# Substitutions in a minibinder against chorismate mutase

The target was chorismate mutase from Streptomycetaceae.

Target sequence: MLLGPEPRGTTPQETPNMSTDTGTETLISTARERIDALDEQIIALVQERMGVSAEIQRTRIESGGRRVHLSREMEVLNHYSDALGKPGTALAMTLLELCRGRV

Starting binder: SERETRQALRDAVGRFSAGPSRATARETFAGIARVGREMDADDGQELHDLFTMIVNIVNAMDTPGEKKRAADYTYDFIVELLDELAQ

Here is the predicted structure of the unmutated complex.
Amino acid sequence: MLLGPEPRGTTPQETPNMSTDTGTETLISTARERIDALDEQIIALVQERMGVSAEIQRTRIESGGRRVHLSREMEVLNHYSDALGKPGTALAMTLLELCRGRV
Amino acid sequence: SERETRQALRDAVGRFSAGPSRATARETFAGIARVGREMDADDGQELHDLFTMIVNIVNAMDTPGEKKRAADYTYDFIVELLDELAQ
Repeated sequence: MLLGPEPRGTTPQETPNMSTDTGTETLISTARERIDALDEQIIALVQERMGVSAEIQRTRIESGGRRVHLSREMEVLNHYSDALGKPGTALAMTLLELCRGRV
Repeated sequence: SERETRQALRDAVGRFSAGPSRATARETFAGIARVGREMDADDGQELHDLFTMIVNIVNAMDTPGEKKRAADYTYDFIVELLDELAQ
């Protein structure tokens, strides 16, 4: 008990169970790189969505309409909720706030 | 007046945002009905339907924080709509 099992059998610079730990660490590292790439794509798509939304709002204002479009809010909330459940509804609310702008 | 009606809705949804409840939702519905008369019929109905959807979302959420998040979202878009009606 005085030794702790994790440095036990190893020095601080060694990893225990090298074969198993190395394989697991490689799998996790590879998956993390894939997640990072997906996050880059998601951020870029959100920024693109913000730009398209700004174009729509400008077009509506120039034609005498409103920036707020209630039926579109409902459609987006339902779409994300249907696809992703309650967390998807929260995500959609954040996306709608980003895309309306806080001005 | 239309200004008083819009202010009443702003106040009601502010109370809903501060404390989502059946009572604050009912007050907000009443305010929506009055402001809806200043809008074309389809827009007034859409405002009612959206807030109905929000109430259902709040009821389905598990924590007070999640309920507050949905209520704050609602407050933000109603305030923006009321500001546009005043222009």

Every structure and outcome here was computed rather than measured, with effects judged by comparing predicted interfaces.

## E to R at position 84

E to R at position 84, when placed in the starting binder, shifted predicted binding unfavorably. Binder E84, on helix 4, had rested against target loop residues R66 and R67 and hydrogen-bonded to the R67 backbone. The candidate could not be placed reliably, so repulsion between arginines was only a plausible explanation.

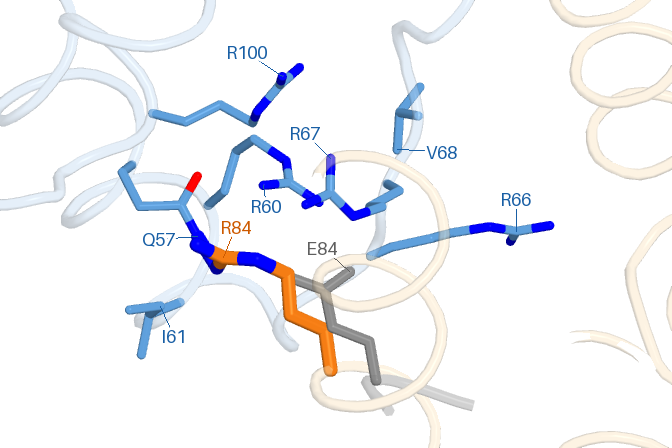
E to R at position 84 near target R66 and R67, with the old side chain gray, the new one orange and target residues blue. Only one of the repeated predictions is pictured each time, with dashes for its possible hydrogen bonds; the text counts only contacts that most of the models share.

## L to I at position 50

With L to I at position 50, the binder ended up binding worse in the prediction. Its L50, on helix 3, had touched target L70 and M74. No dependable complex emerged, though isoleucine's branching near the backbone may have fitted this patch poorly.

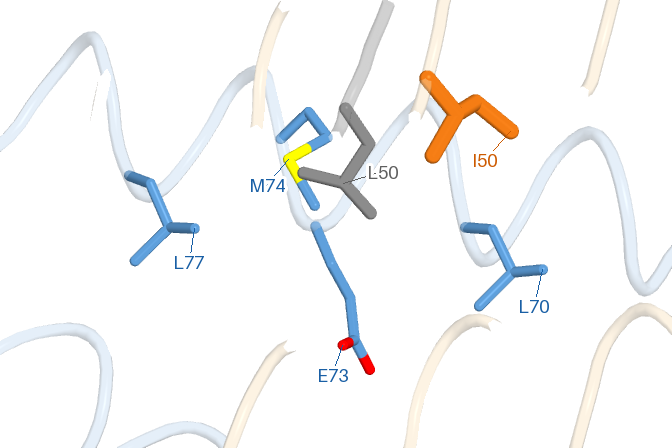
L to I at position 50, with target L70 and M74.

## L to V at position 47, A to I at 60, E to Q at 84

This candidate was predicted to bind less strongly than the incumbent, still the starting design. Binder L47 had contacted target L70, the backbone of binder A60 had bonded to target K86, and binder E84 had held the target loop. The new arrangement was too uncertain to assign blame.

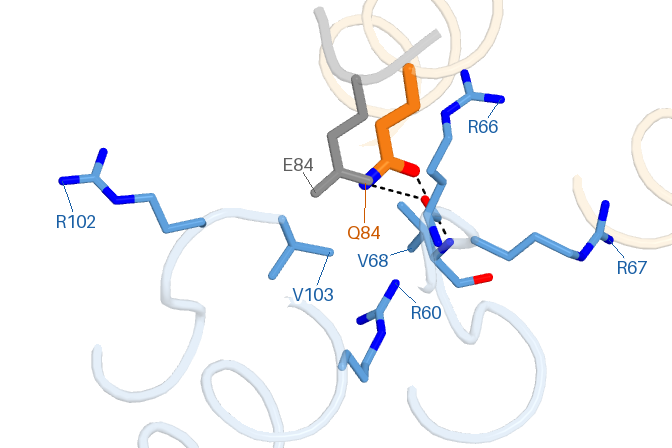
E to Q at position 84, with target R66, R67 and V68.

## L to F at position 50

As a result of L to F at position 50, predicted affinity increased greatly, and the candidate became the incumbent. The ring kept target L70 and M74 and reached target E73, against which binder Y73 now also packed. A broader hydrophobic face probably filled this patch better.

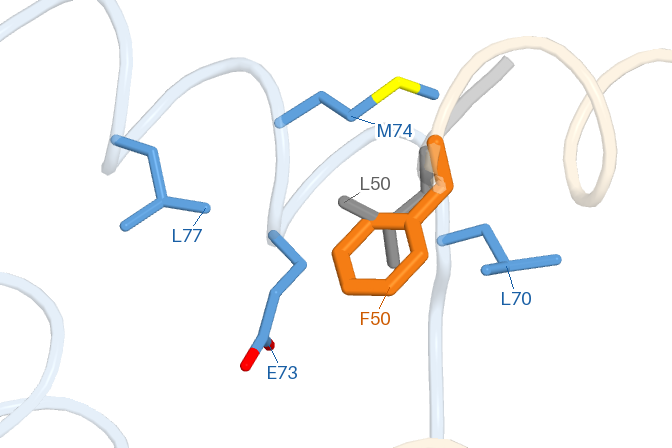
L to F at position 50, with target L70, E73 and M74.

## M to V at position 53, R to Q at 69, Y to W at 73

These substitutions, placed in the incumbent, shifted modelled binding sharply for the worse. Binder V53 lost target L77, and Q69 gave up arginine's hydrogen bond to target T94 and salt bridge to E97. Binder W73 bonded to the target M93 backbone but lost target E73 and E97. Any of these losses could have contributed.

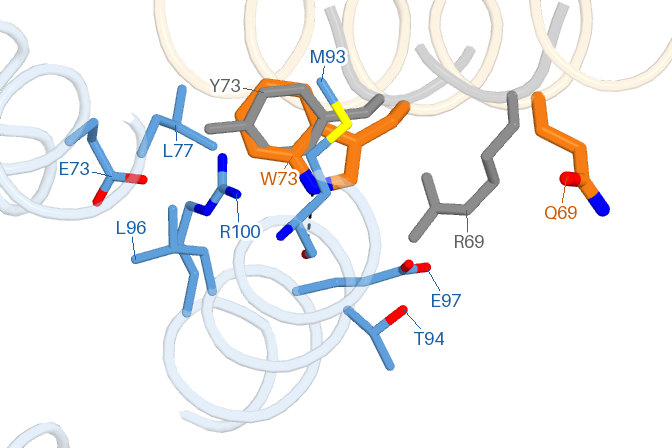
Y to W at position 73 and R to Q at 69, with target E73, M93, T94 and E97.

## L to Y at position 81

As for L to Y at position 81, the binder was predicted to bind worse. The side chain moved from target V68 to L70, while binder F77 lost L70 and binder F50 and Y73 stopped packing against target E73. The larger ring may have disturbed its neighbors.

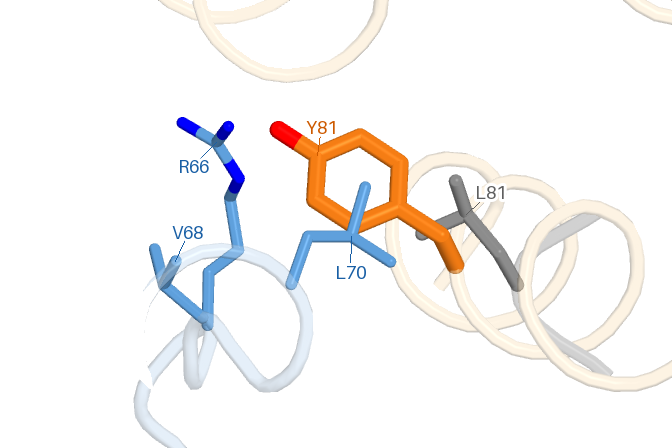
L to Y at position 81, with target V68 and L70.

## I to M at position 54, R to Q at 69, D to N at 76

This candidate was computed to bind more strongly than the incumbent, and all three substitutions were carried forward. Here binder Q69 hydrogen-bonded to target T94 and the A90 backbone and lay against A90 and M93, so its contacts seemed to depend on context. Binder N76 sacrificed a salt bridge to target R102 but removed a negative charge beside target E97. Binder M54 only grazed target L77 and M93. The credit could not be divided.

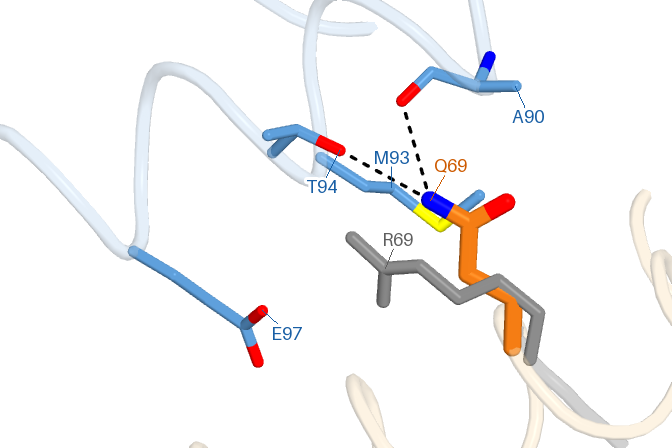
R to Q at position 69, with target A90, M93 and T94.

## F to A at position 77

With F to A at position 77, predicted affinity rose, giving a new incumbent. The ring had contacted target V68, L70, E73 and R100, which alanine scarcely reached. Meanwhile binder E46 gained hydrogen bonds to target S71. Removing bulk from this partly charged spot perhaps let the helices settle better.

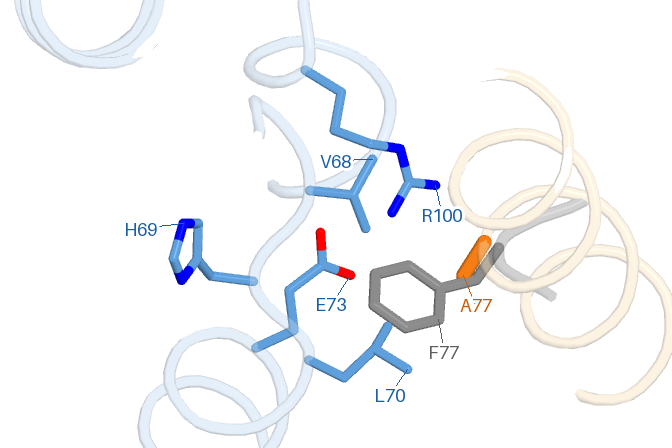
F to A at position 77, with target V68, L70, E73 and R100.

## F to G at position 50

Putting F to G at position 50 into the incumbent shifted predicted binding very unfavorably. Packing against target L70 and M74 nearly vanished at this position, and binder D49 lost M74 too. Glycine probably left a cavity and may also have destabilized helix 3.

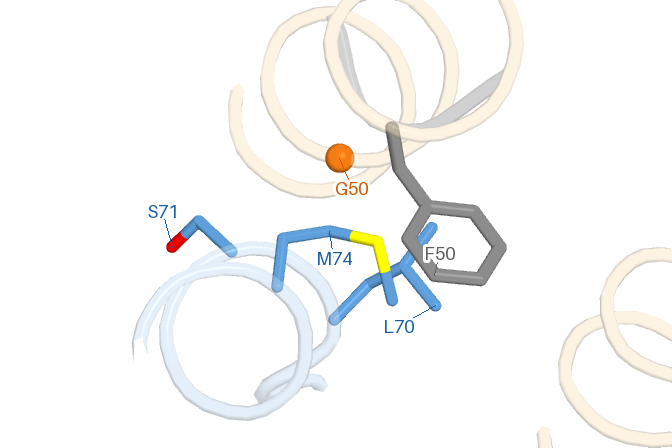
F to G at position 50, with target L70, S71 and M74.

## D to E at position 49

After D to E at position 49, the binder was expected to bind about as well as before, so the incumbent stayed. Both acids leaned on target M74, and the extra methylene apparently added little.

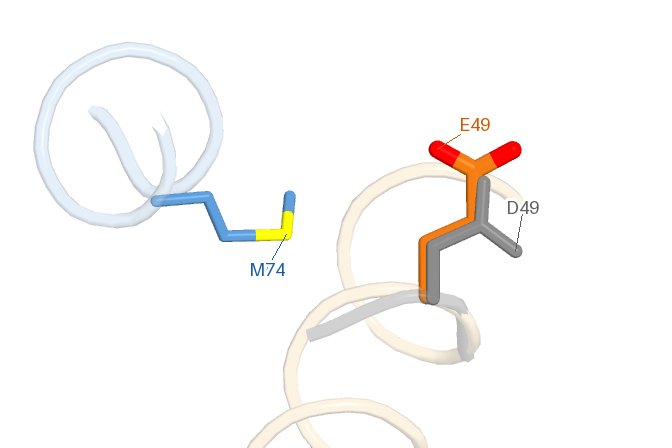
D to E at position 49, with target M74.

## A to V at position 70, E to A at 80, E to D at 84

This candidate was predicted to bind about as strongly as the incumbent and was not kept. Binder V70 still touched target M93, and the shorter D84 retained hydrogen bonds to the target backbone at R67 and V68. Binder A80 lost salt bridges to target R67 and R100, suggesting that they were dispensable or their loss was offset.

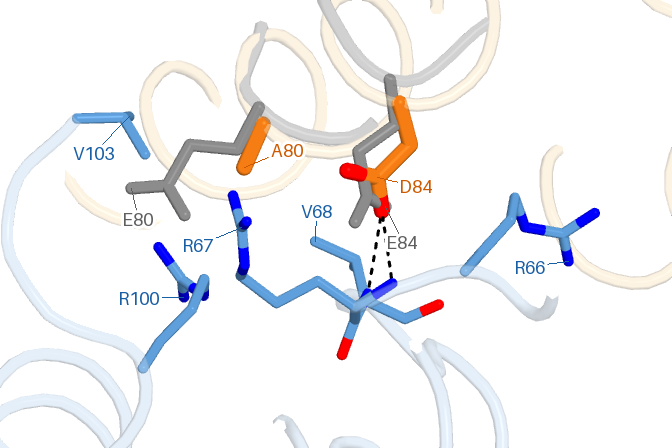
E to D at position 84 and E to A at 80, with target R67, V68 and R100.

## D to I at position 43, M to H at 53, D to E at 62

Under these substitutions, computed affinity roughly held, and the incumbent remained. Binder I43 replaced a salt bridge to target R66 with packing, while H53 traded target L77 for a hydrogen bond to N78. Binder E62 preserved the salt bridge to target K86.

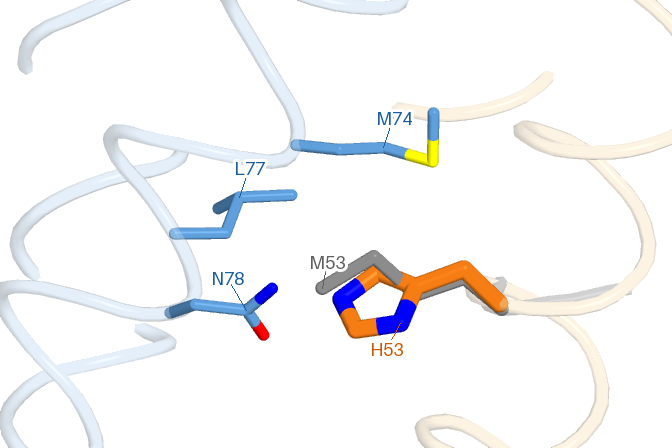
M to H at position 53, with target M74, L77 and N78.

## D to I at position 43, E to A at 80

This pair, placed in the incumbent, shifted predicted binding favorably and was carried forward. Binder I43 lay against target R66, whose long side chain offers nonpolar surface, and A80 only brushed target V68 and R100. Both positions lost their salt bridges, but binder L81 gained target L70, and binder E46 switched its hydrogen bonding from target S71 to the L70 backbone. Each substitution had appeared in a neutral candidate, so neither could be credited alone.

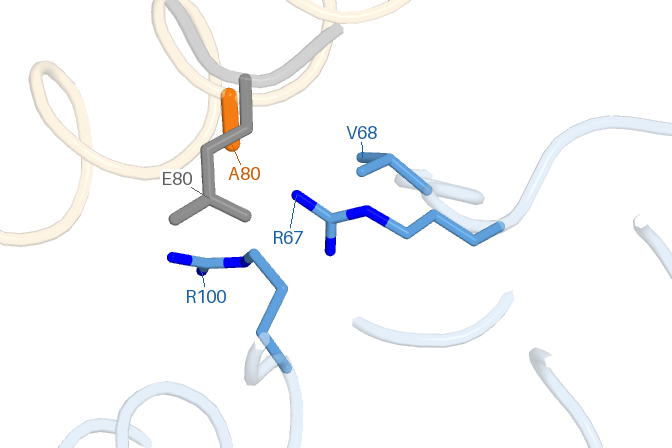
E to A at position 80, with target R67, V68 and R100.

## M to Q at positions 53 and 54, E to D at 84

With these substitutions, modelled binding ended up about the same, and none was kept. Binder Q53 exchanged target L77 for a hydrogen bond to N78, and binder Q54 stayed marginal. Binder D84 kept its bonds to the target backbone and added a salt bridge to target R67.

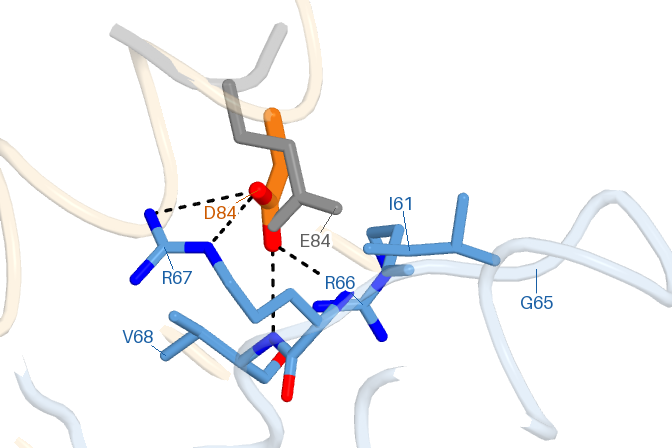
E to D at position 84, with target R66, R67 and V68.

## Y to L at position 73, L to W at 81

This candidate was predicted to bind far less strongly than the incumbent. Binder L73 kept target M93 and L96 but lost L77, E97 and the hydrogen bond to E73. Binder W81 traded target R66 and V68 for R67, while binder I43 and E46 both lost target R66. Either site could have driven the drop.

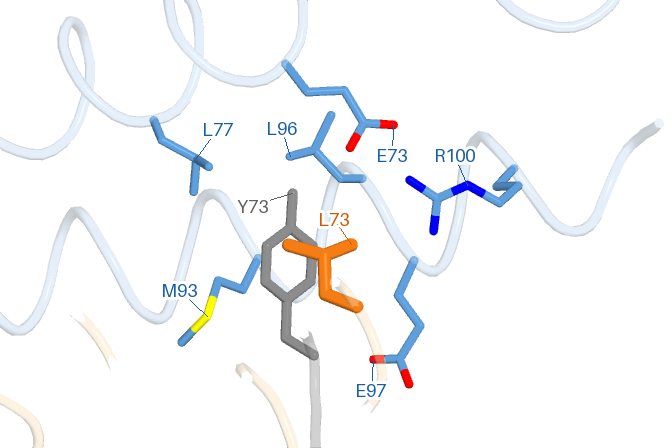
Y to L at position 73, with target E73, L77, M93 and L96.

## D to L at position 72, L to F at 81

As a result of this pair, predicted affinity decreased. Binder position 72 hardly touched target E97 either way, and F81 kept leucine's target partners, R66, V68 and L70. Binder I43 lost target R66 while binder L47 gained target L70, so the contacts did not clearly explain the decline.

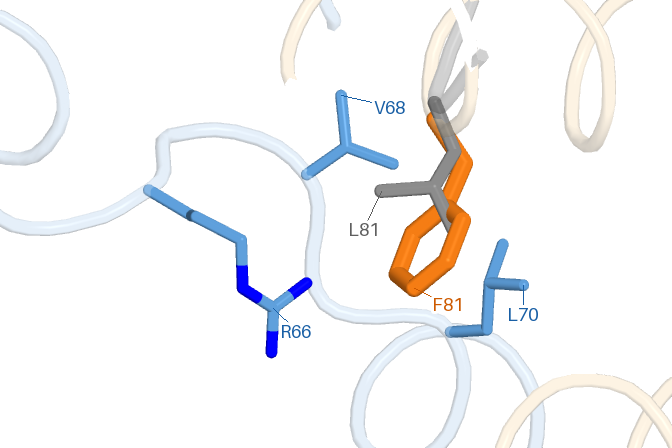
L to F at position 81, with target R66, V68 and L70.

## L to E at position 81

L to E at position 81 shifted the incumbent's computed binding unfavorably. Glutamate kept target L70 and hydrogen-bonded to H69 but left R66 and V68. The new bond probably did not repay the cost of putting a charge where leucine had packed.

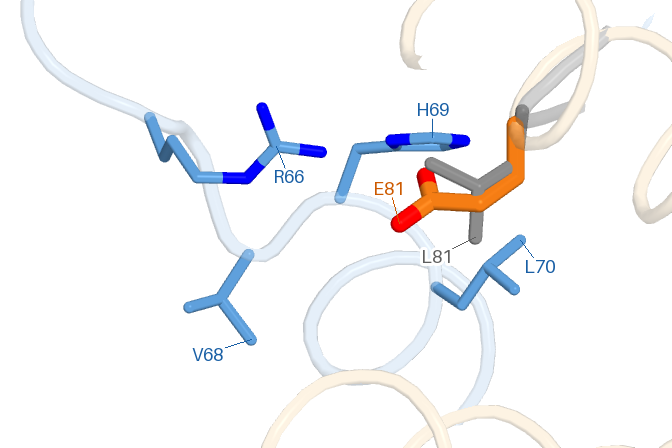
L to E at position 81, with target V68, H69 and L70.

## The final design and what the predictions favored

The best design carried L to F at position 50, I to M at 54, R to Q at 69, D to N at 76, F to A at 77, D to I at 43 and E to A at 80. It was predicted to bind far better than the start, with a confidently modelled interface.

Final binder: SERETRQALRDAVGRFSAGPSRATARETFAGIARVGREMDADIGQELHDFFTMMVNIVNAMDTPGEKKQAADYTYNAIVALLDELAQ

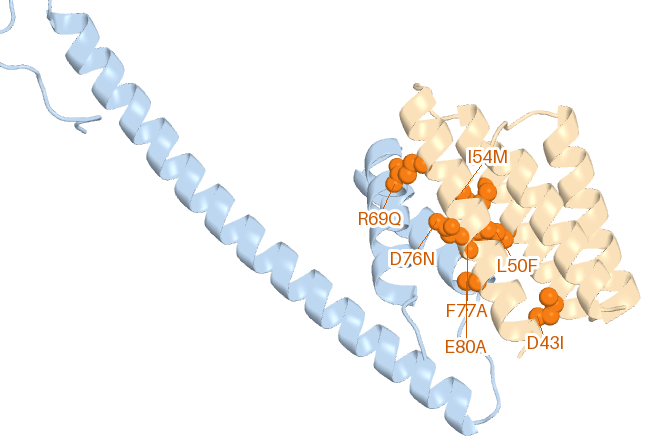
The final complex, with the target pale blue, the binder pale orange and side chains that differ from the start as orange spheres.

The predictions favored a hydrophobic center built from binder helices 3 and 4. Phenylalanine at 50 covered target L70 and M74, while tyrosine at 73 lay across target L77, M93 and L96 and hydrogen-bonded to target E73. At the target's R66 to L70 stretch, they favored leucine at binder position 81 and an acid at 84 to accept backbone hydrogen bonds.

Around that center, they preferred a small alanine at binder position 77. Uncharged binder I43, Q69, N76 and A80 were favored within combinations, while positions 49, 53, 62 and 70 tolerated some variation. The binder choices they disfavored were glycine or isoleucine at 50, arginine at 84, and tyrosine or glutamate at 81. Other aromatics at 81 and replacements for Y73 also looked risky, though those were tested only alongside other substitutions.